Q: The target is 4-carboxymuconolactone decarboxylase: MGPQTGLICGRSVSKTEELTINHSSTLDQVRVHVGVALNVGVALNVGVTPIEIKEAIYQCVPHLGFSKTLNAMYQANEVFKERNIPLPVESQKQVNEDTRFDEGLKVQKVIFGDVIEQMQKNTPENQKHIQRFLSAFCFGDIYTRSGLDLKSRELLTLCILSTLGGCENQLKSHVRGNLSVGDDEETMIEAITQSLPYMCFPRTLNALNCVDEIVPESNK

The starting design is a 68-residue minibinder: MDTSAFELLVALVLDPKVREGIQRILDRLVSRARAAGASTREDYYALIYAFQIKLIEYMDGLPGDPPD

Backbone model:
Amino acid sequence: MGPQTGLICGRSVSKTEELTINHSSTLDQVRVHVGVALNVGVALNVGVTPIEIKEAIYQCVPHLGFSKTLNAMYQANEVFKERNIPLPVESQKQVNEDTRFDEGLKVQKVIFGDVIEQMQKNTPENQKHIQRFLSAFCFGDIYTRSGLDLKSRELLTLCILSTLGGCENQLKSHVRGNLSVGDDEETMIEAITQSLPYMCFPRTLNALNCVDEIVPESNK
Amino acid sequence: MDTSAFELLVALVLDPKVREGIQRILDRLVSRARAAGASTREDYYALIYAFQIKLIEYMDGLPGDPPD
Repeated sequence: MGPQTGLICGRSVSKTEELTINHSSTLDQVRVHVGVALNVGVALNVGVTPIEIKEAIYQCVPHLGFSKTLNAMYQANEVFKERNIPLPVESQKQVNEDTRFDEGLKVQKVIFGDVIEQMQKNTPENQKHIQRFLSAFCFGDIYTRSGLDLKSRELLTLCILSTLGGCENQLKSHVRGNLSVGDDEETMIEAITQSLPYMCFPRTLNALNCVDEIVPESNK
Repeated sequence: MDTSAFELLVALVLDPKVREGIQRILDRLVSRARAAGASTREDYYALIYAFQIKLIEYMDGLPGDPPD
């Protein structure tokens, strides 16, 4: 199987289109997500690094669960071995059991604003443990990792939620989150568009509706 | 304390060495929880998230050995 630089839906792209797609750091993060979703070997062939692949798999953990992401990590490591890439791929961990909650909450506030604390305060008592672990696990253990910056992780999360489907409230929250970290409407539309070959039209249109709801046309 | 949901997670892992490593992590965490007298719903939630912390650490070090 040869390299499939910029290949989506079985069609190759021109070098000019490939350069345009790879010109923006945001478009590079769309390439990371699409490459990992399709095949680890394809991701490596188009220049996604082993660290970036590993971190994209970590970004999926809160959404796909451990069994699927451990199986994905197993497959990634098998490809890395075949390519003579040293294992383990260098850890990007930045938090520990003592710091994960506070560091995760800091990241949540960067993405969503100070309203996060009020939202957590207003959570029903029998659900507060979920909010605490959302801060500590999703944002602490995962979002704080190096190797992919916060903009990239927020854009990846948008694409993961778009692909998963049925998560419109979370998807809209992450549209706001992308705006907060500096991803504009054009970037989000491009990321969703680049995901179309494996997301198909219903999920793509639903994701675009979520973007349109949050980023009103009147702001242009 | 019912560990069947954890054992299902372990069973879905394809690589036998990784599956064994995860089983060792689970066995140690359950043993510690029982020794500490764990019996409440909150204790079960704590077990869930301790296991997830160790799974992240193990995944991070693959193909290395499971964490203690």

Where do they meet?

A: The binder's third helix lies against a largely helical site, with hydrophobic target residues such as F66, L70 and F133 alongside the basic K54, R100 and R145. The loop after the binder's first helix meets target N71 and Y74. The structures and binding effects, however plausible, are predicted rather than measured. Each trial is compared with the template, the best design so far.

Q: Binder loop residue L14 rests against target N71 and shares a backbone hydrogen bond with it. Give me a call on L14E: keep, cut, or indifferent?

A: Keep; predicted binding improves, making this the template. Glutamate retains both interactions, while binder Y49 and I53 gain contacts. A polar side chain probably suits this spot better than leucine.

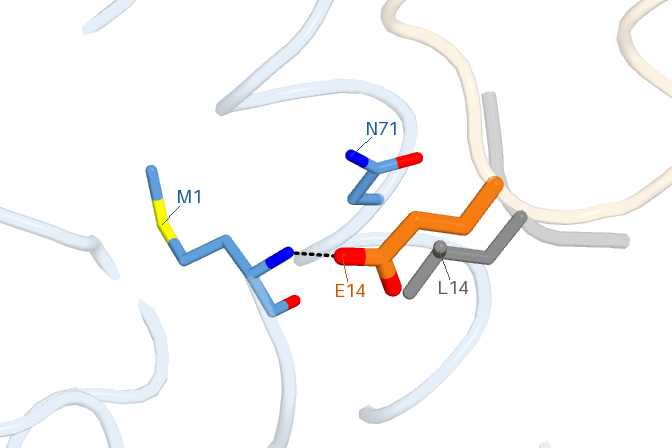
L14E near target M1 and N71, with the old side chain gray, the new one orange and target residues blue. The close-ups each come from a single predicted structure, whose polar contacts are dashed; the text goes by what most predictions agree on, which may be fewer bonds.

Q: In helix 1, binder L9 contacts target F66 and S67. In helix 3, M59 nestles among target Y58, V61, F66, T69, L70 and M73. Does L9F with M59V outperform the template?

A: No, it is predicted to underperform. The binder shifts, F9 finds no stable partner, and V59 loses target Y58, V61, F66 and T69. Valine may be too short for this pocket, though either change could be responsible.

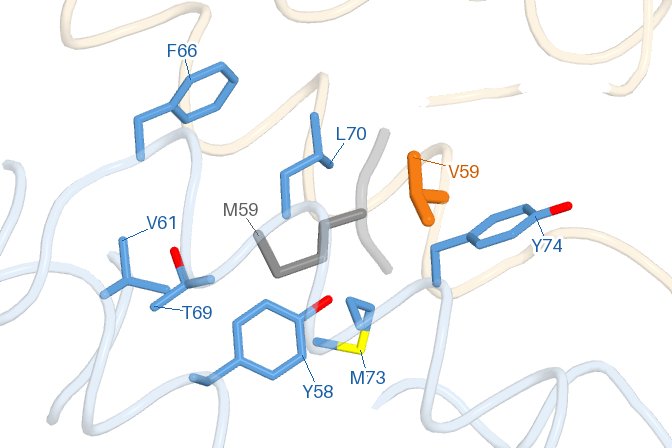
M59V among target Y58, V61, F66, L70 and M73.

Q: Binder L12, in helix 1, has a backbone hydrogen bond with target N71. What does L12G do to affinity?

A: It raises predicted affinity and joins the template. The bond persists, and binder I56 gains target D141, while some other contacts disappear. Glycine may let the helix end settle differently, but the contacts offer no clear explanation.

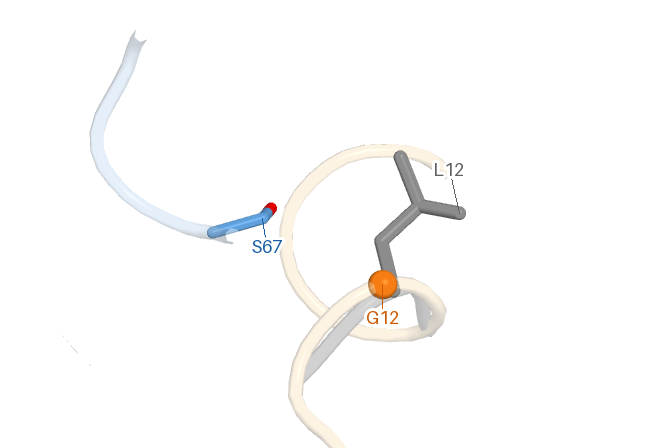
L12G beside target S67.

Q: Binder V18, in helix 2, grazes target Y74. Y49, in helix 3, hydrogen-bonds to target R100 and lies against F133 and A136. Should I prioritize V18A with Y49F?

A: No; expected binding falls. A18 only brushes target L70. F49 keeps its neighbors and has a backbone bond with R100, but lacks tyrosine's hydroxyl. Losing that polar group may matter, as may shrinking position 18.

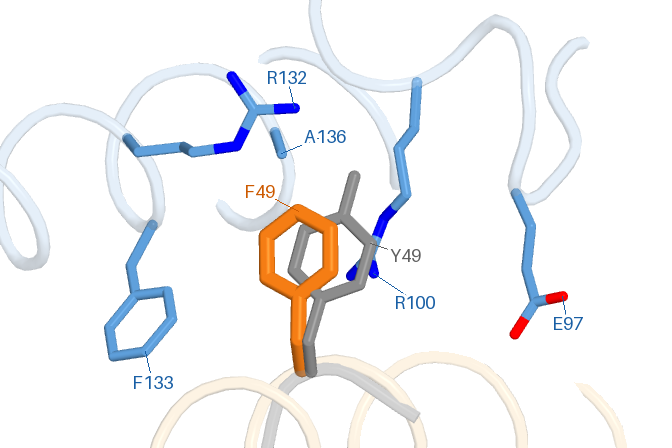
Y49F near target R100, R132, F133 and A136.

Q: Binder E14 still touches target N71 and has the backbone bond. Would E14S make the binder better?

A: Probably not; modelled binding looks unchanged, so E14 stays. Serine keeps the backbone bond and trades packing for a further hydrogen bond to N71, suggesting that negative charge is unnecessary here.

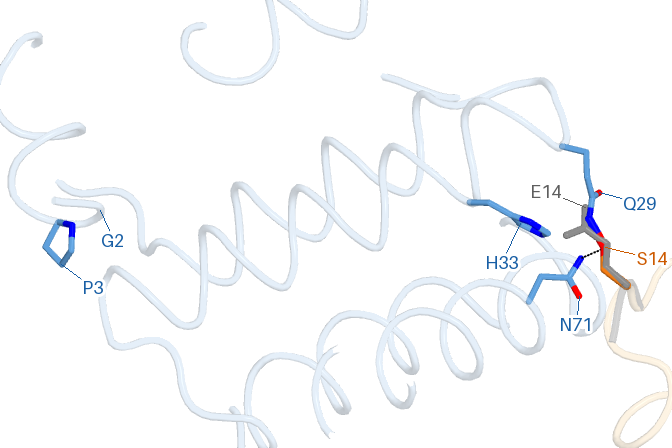
E14S near target Q29, H33 and N71.

Q: Binder loop residue D15 touches and hydrogen-bonds to target Y74, while M59 occupies its pocket. Does D15L with M59F improve complementarity?

A: No, predicted binding is far worse. L15 touches target N71 and Y74 without the hydrogen bond. F59 keeps the pocket contacts and adds target I57, but binder G12 loses its bond to N71. The missing bonds or a rigid ring crowding the pocket could account for the drop.

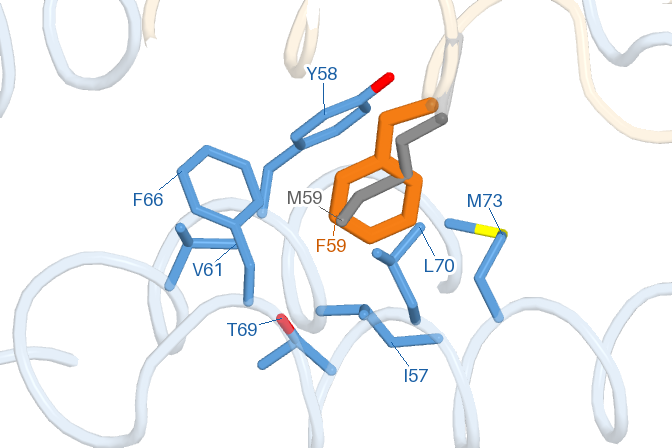
M59F among target I57, Y58, V61, F66 and M73.

Q: What about changing only D15, the partner of target Y74? Is D15G a keep, a cut, or indifferent?

A: Cut; computed binding worsens. Glycine makes no lasting contact with the target, which suggests that a side chain engaging Y74 is useful.

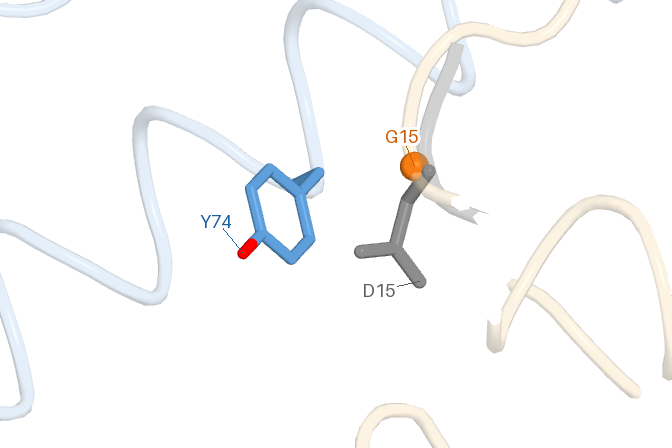
D15G beside target Y74.

Q: With binder D15 bonded to target Y74, and binder Y49 to target R100, is it fair to say that D15N with Y49D outperforms the template?

A: Yes, in the predictions, and both changes carry forward. N15 preserves the interactions with Y74. D49 forms a salt bridge with R100 and still touches target F133, while binder Q52 gains target F66. Pairing a carboxylate with arginine is a plausible cause, although neither change appears alone.

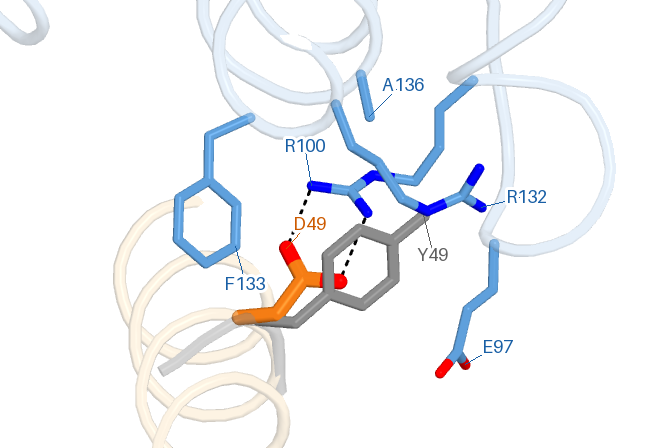
Y49D near target E97, R100, R132 and F133.

Q: Binder I53, in helix 3, sits against target E97 and R100. L62, in the tail loop, skims target L70, M73, N77 and P88. What does I53Y with L62F do to affinity?

A: It lowers predicted affinity. Y53 adds contact with target N96 and a hydrogen bond to K93, and F62 settles on L70 and M73. However, binder Y45 loses its hydrogen bond to target H129, and binder M59 loses target T69. The larger rings may gain local contacts at the expense of the overall fit.

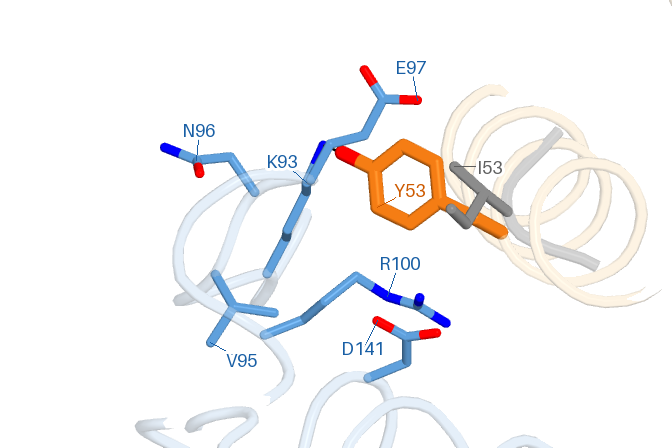
I53Y near target K93, N96, E97 and R100.

Q: Next to the loosely engaged L62, binder P63 leans on target L87. Should I prioritize L62I with P63F?

A: No, deprioritize it; modelled binding falls. I62 meets target L87 and P88, while F63 reaches M73 and Y74. Binder G12 and N15 lose their hydrogen bonds to the target, so the rearranged tail may disturb the patch around target N71 and Y74.

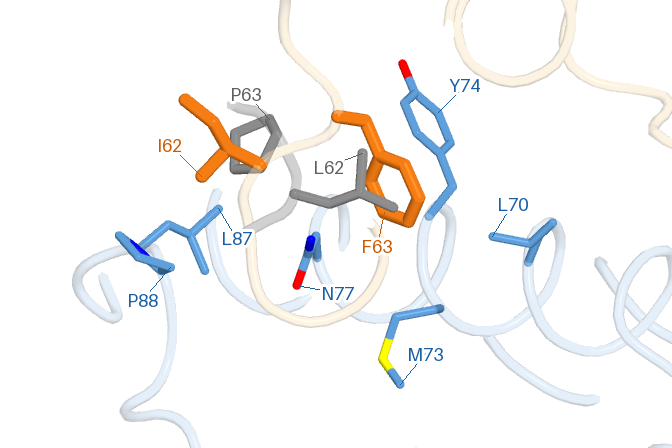
L62I and P63F near target M73, Y74, L87 and P88.

Q: Binder N15 hydrogen-bonds to target Y74, and binder D49 pairs with target R100. Would N15W with D49Q make the binder better?

A: Probably not; the prediction looks worse. W15 touches Y74 without a hydrogen bond, and Q49 replaces the salt bridge with a neutral hydrogen bond. Either loss could explain the result.

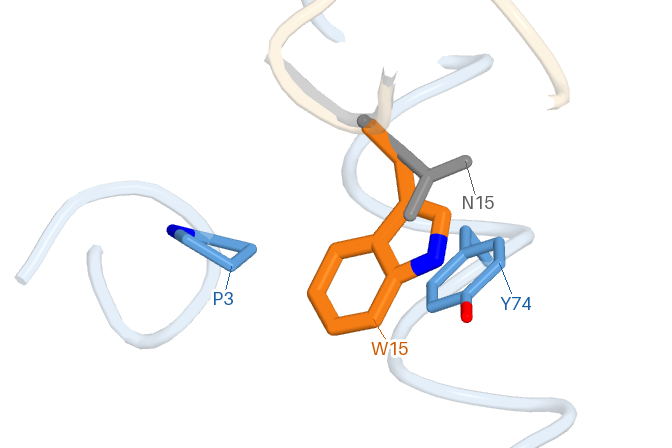
N15W near target P3 and Y74.

Q: Binder M59 still fills the pocket by target F66, and L62 lightly touches the area around target M73. Does M59I with L62Y improve complementarity?

A: No, computed binding worsens. I59 keeps target Y58, L70 and M73 but loses V61, F66 and T69, while Y62 lies against Y74. Like valine, isoleucine branches near the backbone and may lack methionine's reach, though the tyrosine could also contribute.

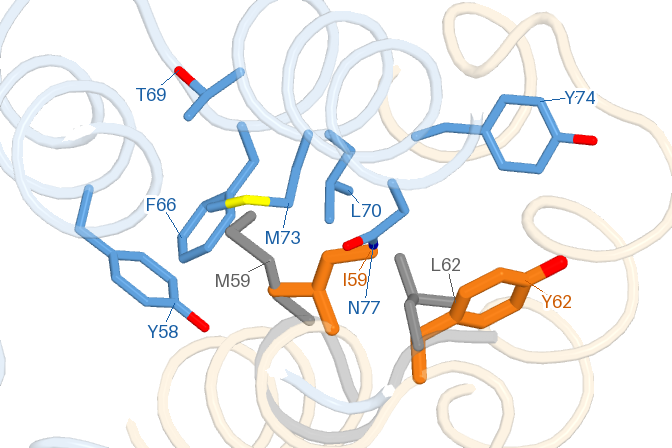
M59I and L62Y near target Y58, F66, L70, M73 and Y74.

Q: Back to binder N15 and its hydrogen bond with target Y74. What is your call on N15Y?

A: Indifferent; predicted binding is flat, and N15 stays. Tyrosine spreads across target H33, N71, Y74 and Q75, hydrogen-bonding to H33 and Q75. These interactions may simply compensate for the lost bond to Y74.

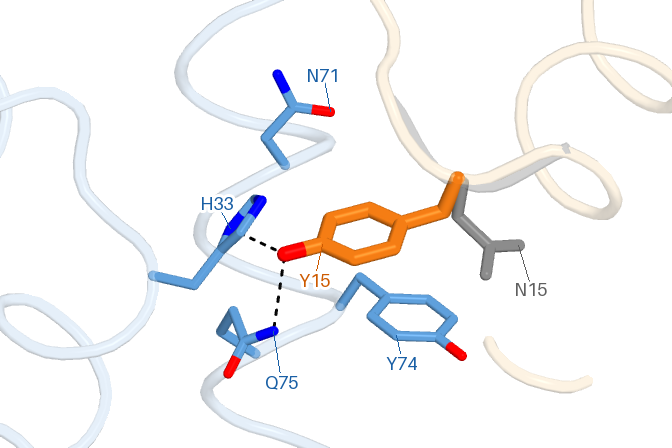
N15Y among target H33, N71, Y74 and Q75.

Q: Binder L8, in helix 1, has no consistent target contact, while I22, in helix 2, rests on target L70. Does L8R with I22T outperform the template?

A: It does in the predictions, and becomes the new template. R8 also lacks a stable partner, and T22 only grazes L70, so the contacts don't explain the gain. Polar residues may suit these peripheral positions better.

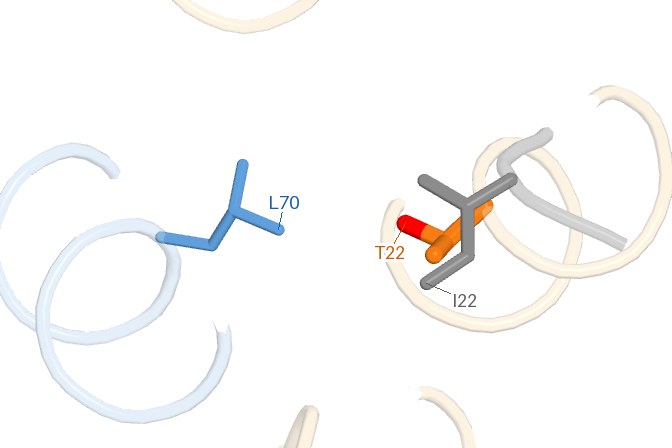
I22T beside target L70.

Q: In helix 3, binder Y45 touches target H129. Binder D60 forms salt bridges with target K54 and R145 and hydrogen bonds with Y58 and S91. What does Y45V with D60L do to affinity?

A: It lowers predicted affinity sharply. V45 touches target H129 and F133. L60 stays against Y58 and S91, but the salt bridges and side-chain hydrogen bonds vanish. A hydrocarbon in that charged network is the likelier cause, although its effect is not isolated.

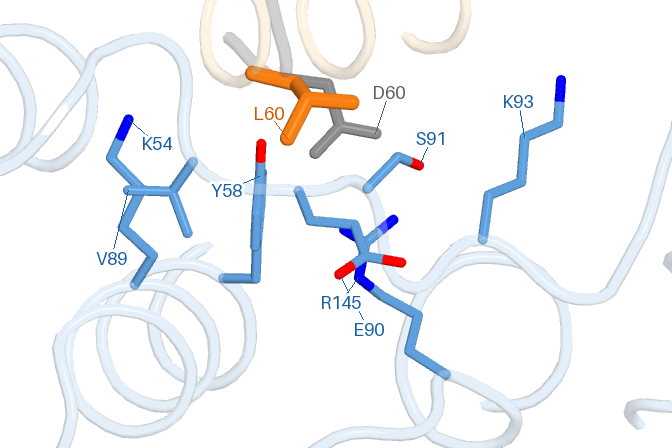
D60L among target K54, Y58, S91 and R145.

Q: Binder E14 now touches and hydrogen-bonds to target H33, besides its contacts with N71. Should I prioritize E14R?

A: There is no particular reason to; expected binding is unchanged, so E14 stays. Arginine loses H33 but keeps the packing and backbone bond with N71. With serine also matching glutamate, polarity seems to matter more here than charge.

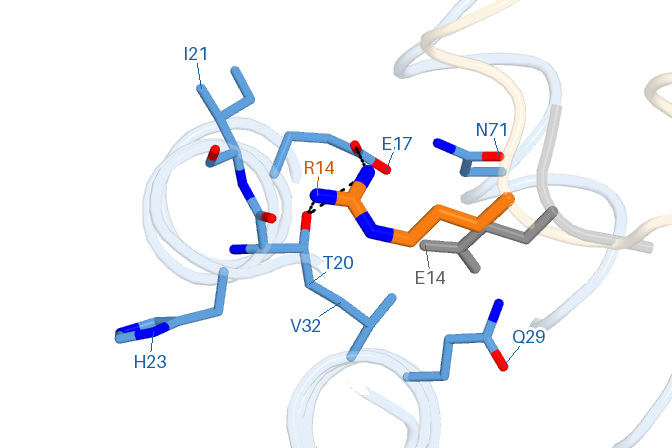
E14R near target Q29, V32 and N71.

Q: Which design comes out best overall?

A: The one carrying L8R, L12G, L14E, D15N, I22T and Y49D. It is predicted to bind far better than the start, with a confidently modelled interface: MDTSAFERLVAGVENPKVREGTQRILDRLVSRARAAGASTREDYYALIDAFQIKLIEYMDGLPGDPPD

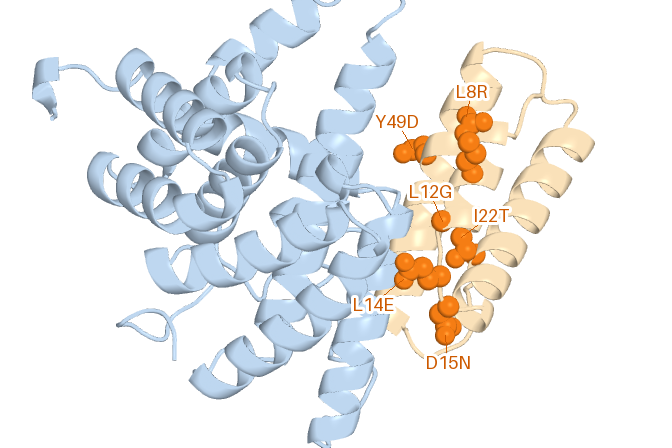
The final complex, with the target pale blue, the binder pale orange and side chains that differ from the start as orange spheres.

Q: What does this target want from a binder?

A: The predictions favor a third helix that combines hydrophobic packing with well-placed acids. Flexible, unbranched M59 fills the target pocket lined by Y58, V61, F66 and M73, while binder I48, Q52, L55 and I56 cover target F66, F133 and F137. Binder D60 pairs with target K54 and R145, and binder D49 with target R100. The preferences at 49, 59 and 60 are inferred from paired changes.

Near target N71 and Y74, the predictions favor glycine at binder position 12, a polar residue at 14, and a side chain at 15 that hydrogen-bonds to the target, as aspartate, asparagine and tyrosine do. Binder R8 and T22 are favored together.

They argue against glycine at 15 and, less directly, against branched or aromatic replacements at 59, removing the acids at 49 and 60, and adding bulky rings at 53, 62 or 63, even when those rings make new contacts.